# Mutating a minibinder against a sigma-70 factor

The target, from a Eubacteriales RNA polymerase sigma factor of the sigma-70 family: MNAQELSALIKQAQTGDTEGYAQLYRAVYRPVYKIARMAMKSEDAAVEAVRLTVLDSFAALPAARFTSSPQFIEWLVKILCTKIRHINKTGGELCTKTDSGSEIRNALNDLPDIERLVLSVSTVCGCSAEKTAKLCGYTEETVGVCLTNAEVTLKAQLLSGSNI

The 87-residue starting binder: SSSSSSSSSSSSEKEKEAEDILQKALKNLFDLQKELLERLKKSKGGDREEIRKEIEEEESQPVVLMQKALSSIDVPDDESKIRKIIQ

Structure prediction before any mutation:
Amino acid sequence: MNAQELSALIKQAQTGDTEGYAQLYRAVYRPVYKIARMAMKSEDAAVEAVRLTVLDSFAALPAARFTSSPQFIEWLVKILCTKIRHINKTGGELCTKTDSGSEIRNALNDLPDIERLVLSVSTVCGCSAEKTAKLCGYTEETVGVCLTNAEVTLKAQLLSGSNI
Amino acid sequence: SSSSSSSSSSSSEKEKEAEDILQKALKNLFDLQKELLERLKKSKGGDREEIRKEIEEEESQPVVLMQKALSSIDVPDDESKIRKIIQ
Repeated sequence: MNAQELSALIKQAQTGDTEGYAQLYRAVYRPVYKIARMAMKSEDAAVEAVRLTVLDSFAALPAARFTSSPQFIEWLVKILCTKIRHINKTGGELCTKTDSGSEIRNALNDLPDIERLVLSVSTVCGCSAEKTAKLCGYTEETVGVCLTNAEVTLKAQLLSGSNI
Repeated sequence: SSSSSSSSSSSSEKEKEAEDILQKALKNLFDLQKELLERLKKSKGGDREEIRKEIEEEESQPVVLMQKALSSIDVPDDESKIRKIIQ
């Protein structure tokens, strides 16, 4: 889907057309879901973060202003980060489950919640520490510390255990 | 389907099917959210929590479908990208 088609879907969705909303999110769900999968310790928590994101964005989209399709995706990621921070801070039933998986998945699960979120956004969006900070709702200093600490921890866990 | 040219029904067709299911589940969720917002506007009192619970119950099927659709869609890059960071 090109930028003009996505812009048209955004305008259609802003009129309250639920099919338009569904088509819009079908076009852009991959980065949202990838961040949630990486940032949350279970698939159930990741799906809940996505559910809350799409529902809150549906309620907020009529009043939102965008000049481009990248701004829409960034707006969704900001909402997702808010939902993930809330789920992690609340610490309810969703936070008690940890899915085992690959060596990397297990290493990610051992990171502090803030570091795993920051790393997830930086990695999936392929963006600078400055942009990552804006999307996550943290300062650049905090993001820089999180990325440095996450890299050190991951190297210690994965390289020492991998024999490579 | 053009890339496999005939023999495989596998990744591309299954991904499109999952995305179709995702789109239908999302439309259902948005219809329910629209209903929730309308019912909350008409509610002036203490039944707002009951209204939310009723809508959440109706959301259970589309949420299951959304989860199944998302689970069947491949997200292969997270491990590859992490390995590049730590080399």

The site was mostly helical. Binder helix 2 laid L26 and F30 into a patch lined by target A22, Y25, V54 and F58, while its acidic residues paired with target R26 and R30. Helix 3 set L70 against target Y29 and Y33, and helix 4 reached target M38, I104 and L154.

All structures and binding outcomes here are computer predictions, not measurements. Each variant was made from, and compared with, the best design so far, called the reference.

## K16E/Q67F/V75I

K16E/Q67F/V75I was predicted to be harmless but no help. Binder F67 kept its contact with target V47 while giving up a hydrogen bond to D44. I75 lay against target Y33 and K34 as valine had, and position 16 stayed peripheral. The starting design remained the reference.

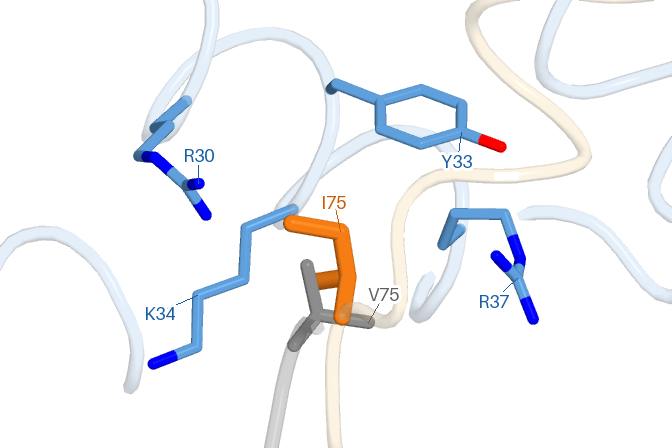
V75I beside target Y33 and K34, with the old side chain gray, the new one orange and target residues blue. In every panel, a dashed line is a polar contact in that particular model; some don't hold up in repeat predictions, and the text doesn't count them.

## L26Y/I73M/D74E

L26Y/I73M/D74E performed about like the reference in silico and was not kept. Binder Y26 reached target Y25, and M73 still touched target Y29. That gain may have been offset, since position 74 lost its backbone hydrogen bond to target R30 and binder L70 left target Y29.

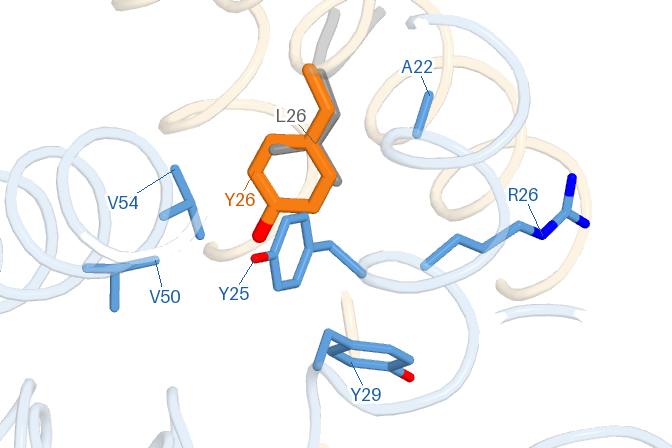
L26Y among target A22, Y25, Y29 and V54.

## Q23T/K27E/L70N

With Q23T/K27E/L70N, the modelled interface deteriorated sharply. Binder T23 lacked glutamine's hydrogen bonds to target E19 and R26, and E27 put a negative charge beside that same glutamate. Polar N70 lost target Y29 and the backbone hydrogen bond to Y33. Any of these could have contributed.

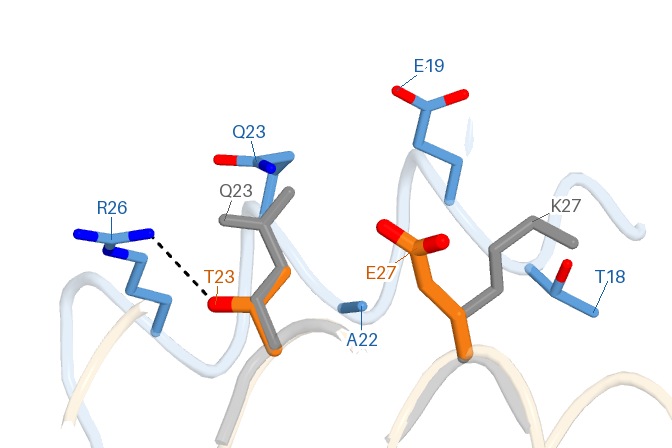
Q23T and K27E facing target E19, A22 and R26.

## S8F/L26F/Q67K/K81R

S8F/L26F/Q67K/K81R outperformed the reference in silico. Binder F26 kept target A22 and V54 and added the rings of Y25 and Y29. K67 turned a hydrogen bond with target D44 into a salt bridge, and R81 hydrogen-bonded to the backbone of target T123. F8 made no lasting contact.

Fuller packing and charge pairing plausibly helped, though no mutation was isolated. This variant became the reference.

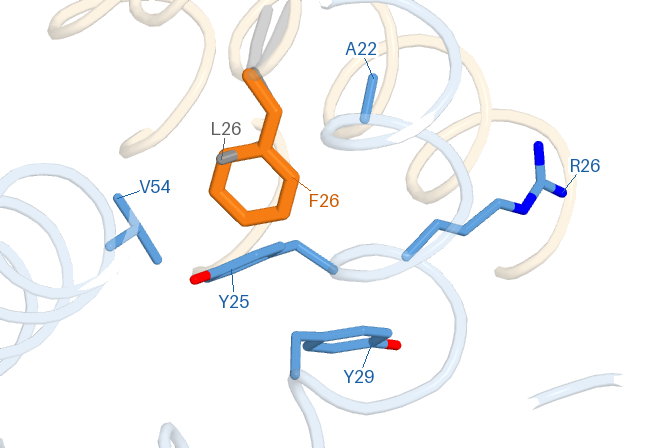
L26F with target A22, Y25, Y29 and V54.

## D20E/V63L/L70E/I86L

By the model, D20E/V63L/L70E/I86L was much less likely to bind. Binder E70 brought a charge to an aromatic surface and, like asparagine earlier, lost target Y29. E20 dropped the salt bridge to target R26, and L86 no longer reached target L159. L63 did gain target V47, but neighbouring binder M66 lost both V47 and R51.

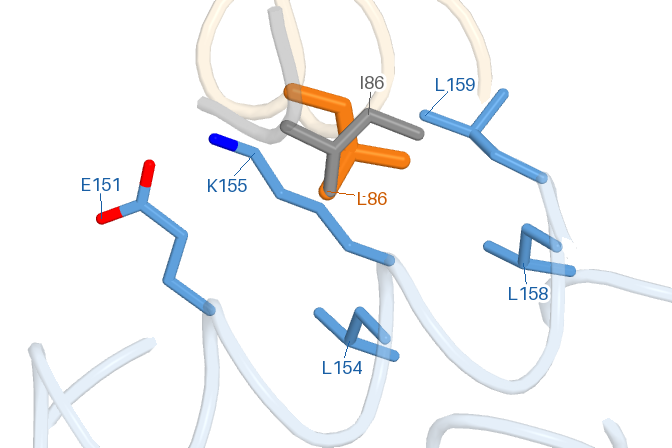
I86L near target L154, K155, L158 and L159.

## K27L/V63D/I73E

K27L/V63D/I73E was predicted to be very harmful. The binder could not be placed reliably, so its new contacts are unknown. Binder V63 and I73 had rested on target R51 and Y29, and charging these nonpolar positions may have been costly. K27L also removed a positive charge near target E19.

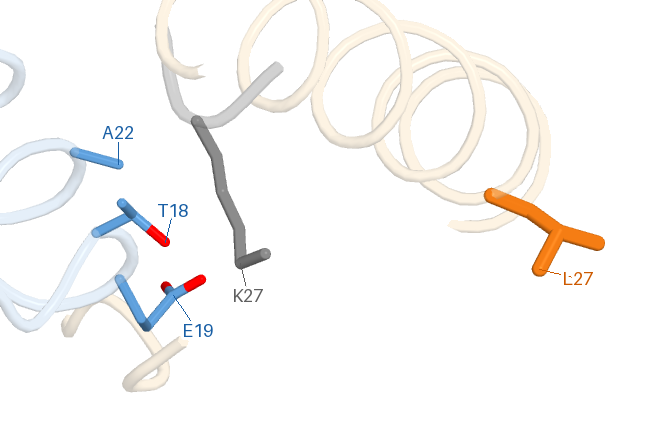
K27L, laid onto the reference pose, near target T18, E19 and A22.

## F30D/Q33I/V75E

F30D/Q33I/V75E underperformed badly in silico, again without a trustworthy binding arrangement. Binder F30 had filled the patch around target Y21, Y25, V54 and F58, which a small, charged aspartate would probably cover poorly. However, the contacts of Q33 with target L55 and of V75 with target Y33 were also at stake.

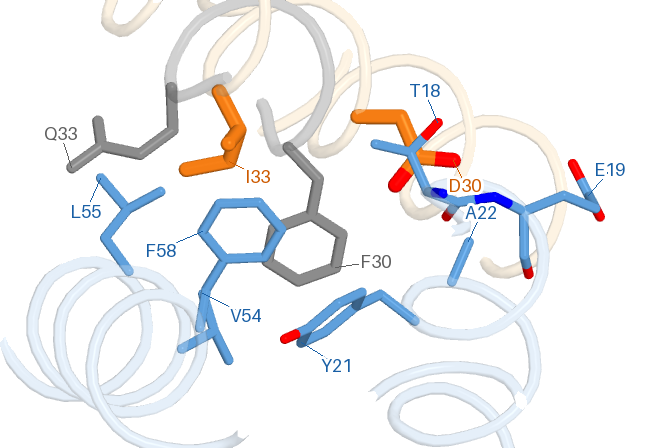
F30D and Q33I, overlaid on the reference pose, with target Y21, V54, L55 and F58.

## K16R/F26Y/Q33M

The modelled interface deteriorated with K16R/F26Y/Q33M. Binder R16 and M33 kept their predecessors' contacts, but Y26 and L70 both lost target Y29. L70 had also lost it in the earlier Y26 variant, suggesting that the extra hydroxyl disturbs this cluster, perhaps leaving tyrosine level with leucine but behind phenylalanine.

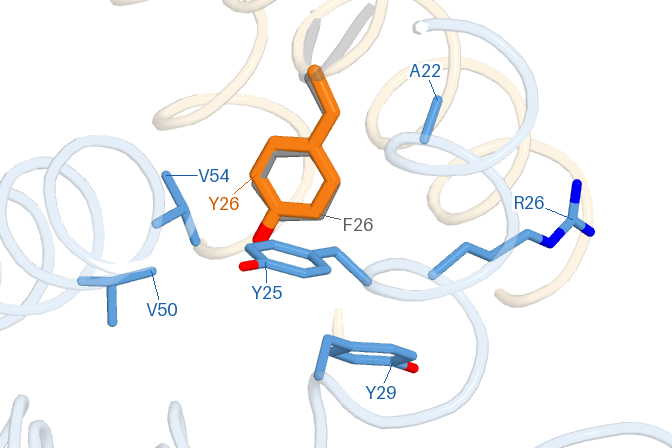
F26Y beside target Y25, Y29, V50 and V54.

## K67V/S71H/D77T/D78H

K67V/S71H/D77T/D78H made binding less likely, by the model. Binder V67 could not form the salt bridge to target D44, and H71 touched target E43 without serine's hydrogen bond. T77 made no steady contact, while H78 settled against target V124. Losing polar partners for the two target acids is a plausible cause.

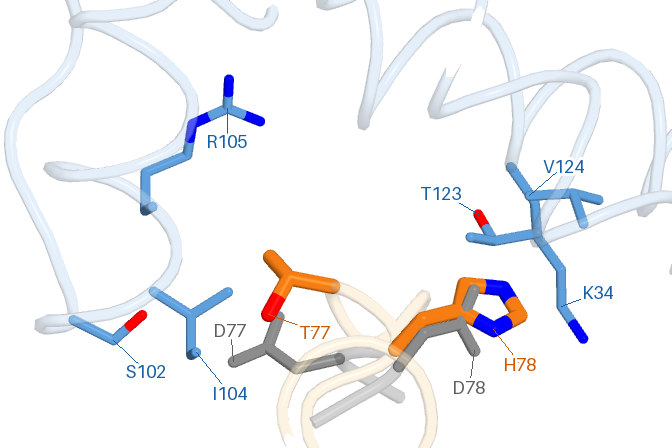
D77T and D78H near target K34, S102 and V124.

## E19Q/D20P/A69M

E19Q/D20P/A69M was predicted to do substantial harm. Binder Q19 kept the hydrogen bond to target Y29, but the salt bridges from positions 19 and 20 to the target's R26/R30 pair disappeared. Proline may also have strained helix 2. M69, like alanine, stayed off the target.

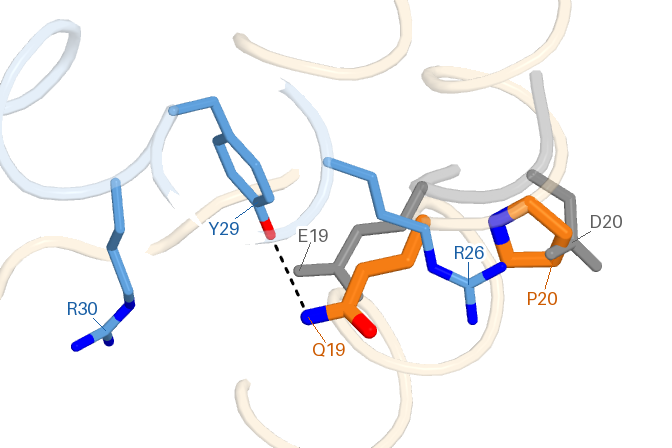
E19Q and D20P opposite target R26, Y29 and R30.

## E19N/F26H/K67I/I82V

In silico, E19N/F26H/K67I/I82V underperformed by a wide margin, and no dependable complex emerged to show why. The mutations removed charges that had paired with target R26, R30 and D44, made the ring at binder position 26 more polar, and shortened a side chain that had met target M38 and I104.

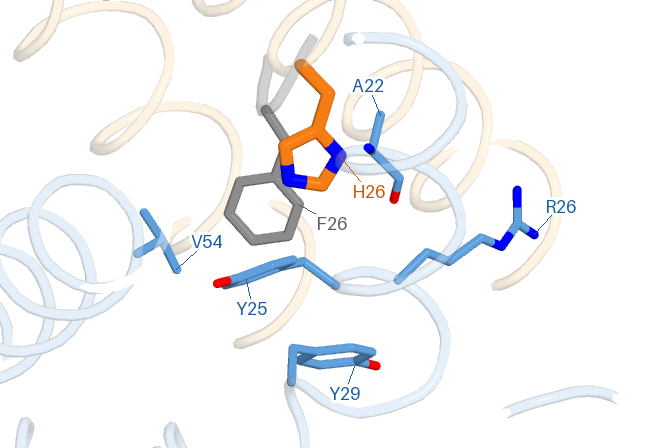
F26H, superimposed on the reference pose, among target A22, Y25, Y29 and V54.

## V63T/V75F/I85R

With V63T/V75F/I85R, the modelled interface improved. Binder F75 extended beyond target Y33 and K34 to R30 and R37, whose long side chains can cradle a ring. R85 turned simple contact with target E151 into a salt bridge, hydrogen-bonded to S122 and touched L119. T63 stayed against target R51.

Binder D77 also gained a salt bridge to target K34, so a better-seated loop and helix 4 may explain the result. This variant became the reference.

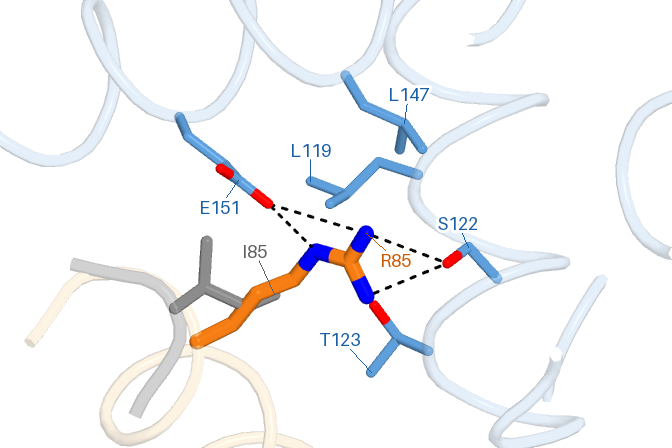
I85R with target L119, S122 and E151.

## I73M/D78H/I82F/R83E

I73M/D78H/I82F/R83E was far less likely to bind, according to the model. Binder F82 added target L108 and L154, and M73 retained target Y29. But H78 gave up salt bridges to target K34 and R37, and E83 gave up one to target E103. Binder E79, R81 and R85 lost packing too, hinting that helix 4 fitted less well.

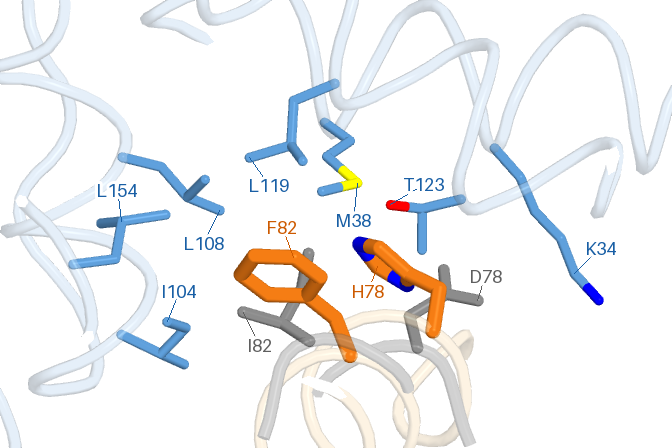
I82F and D78H among target K34, M38, I104 and L119.

## K27L/F30L/E59L/R85V

K27L/F30L/E59L/R85V was predicted to be harmful. Binder L27 gained target T18 and A22, but the smaller L30 lost target Y25 and L55. L59 and V85 forfeited salt bridges to target R51 and E151, respectively. The added nonpolar contact apparently could not cover these losses.

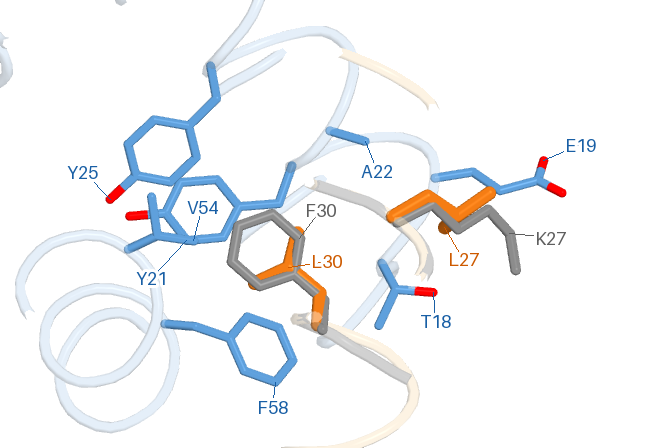
F30L and K27L beside target T18, A22, Y25 and F58.

## S3G/S4I/K34R

S3G/S4I/K34R left predicted binding essentially unchanged and was not kept. Binder positions 3 and 4 had no stable contact before or after. R34 stayed on target F58 and added a hydrogen bond to the backbone of target G16, with no evident benefit.

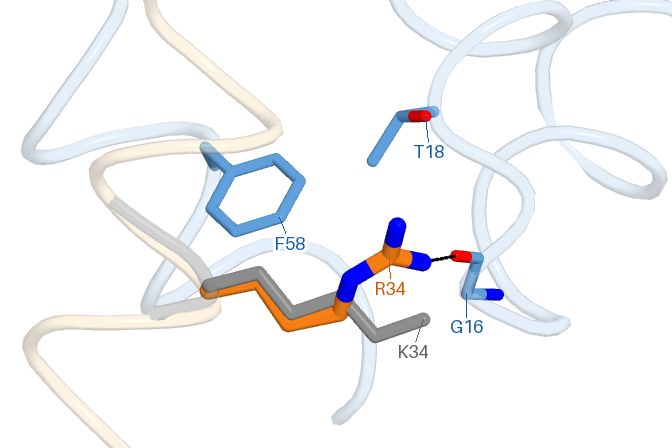
Binder K34R near target G16, T18 and F58.

## The resulting design

The best design combined S8F/L26F/Q67K/K81R with V63T/V75F/I85R. It outperformed the start in silico, and its interface was confidently predicted.

Its sequence: SSSSSSSFSSSSEKEKEAEDILQKAFKNLFDLQKELLERLKKSKGGDREEIRKEIEEEESQPTVLMKKALSSIDFPDDESRIRKRIQ

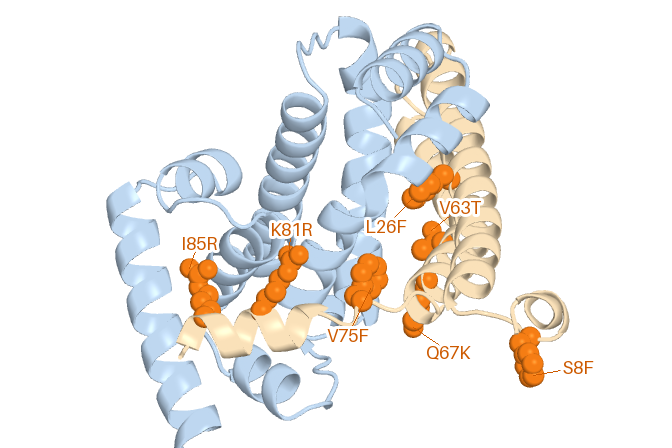
The final complex, with the target pale blue, the binder pale orange and side chains that differ from the start as orange spheres.

## What this target wants

Because mutations always came in groups, preferences at single positions are inferences. The predictions favor a nonpolar core: phenylalanines at binder positions 26 and 30 over target A22, Y25 and V54, leucine at 70 against target Y29 and Y33, and phenylalanine at 75 reaching target R30 and R37. Binder I82 and I86 extend this packing along helix 4.

Around the core, they favor complementary charges. Acids at binder 19, 20, 59 and 78 meet target R26, R30, R51, K34 and R37, while bases at binder 67, 83 and 85 meet target D44, E103 and E151. Binder Q23 and S71 supply hydrogen bonds.

The predictions argue against polar or charged replacements in the core, proline within helix 2, an acid beside target E19, and trading salt bridges for extra nonpolar contact.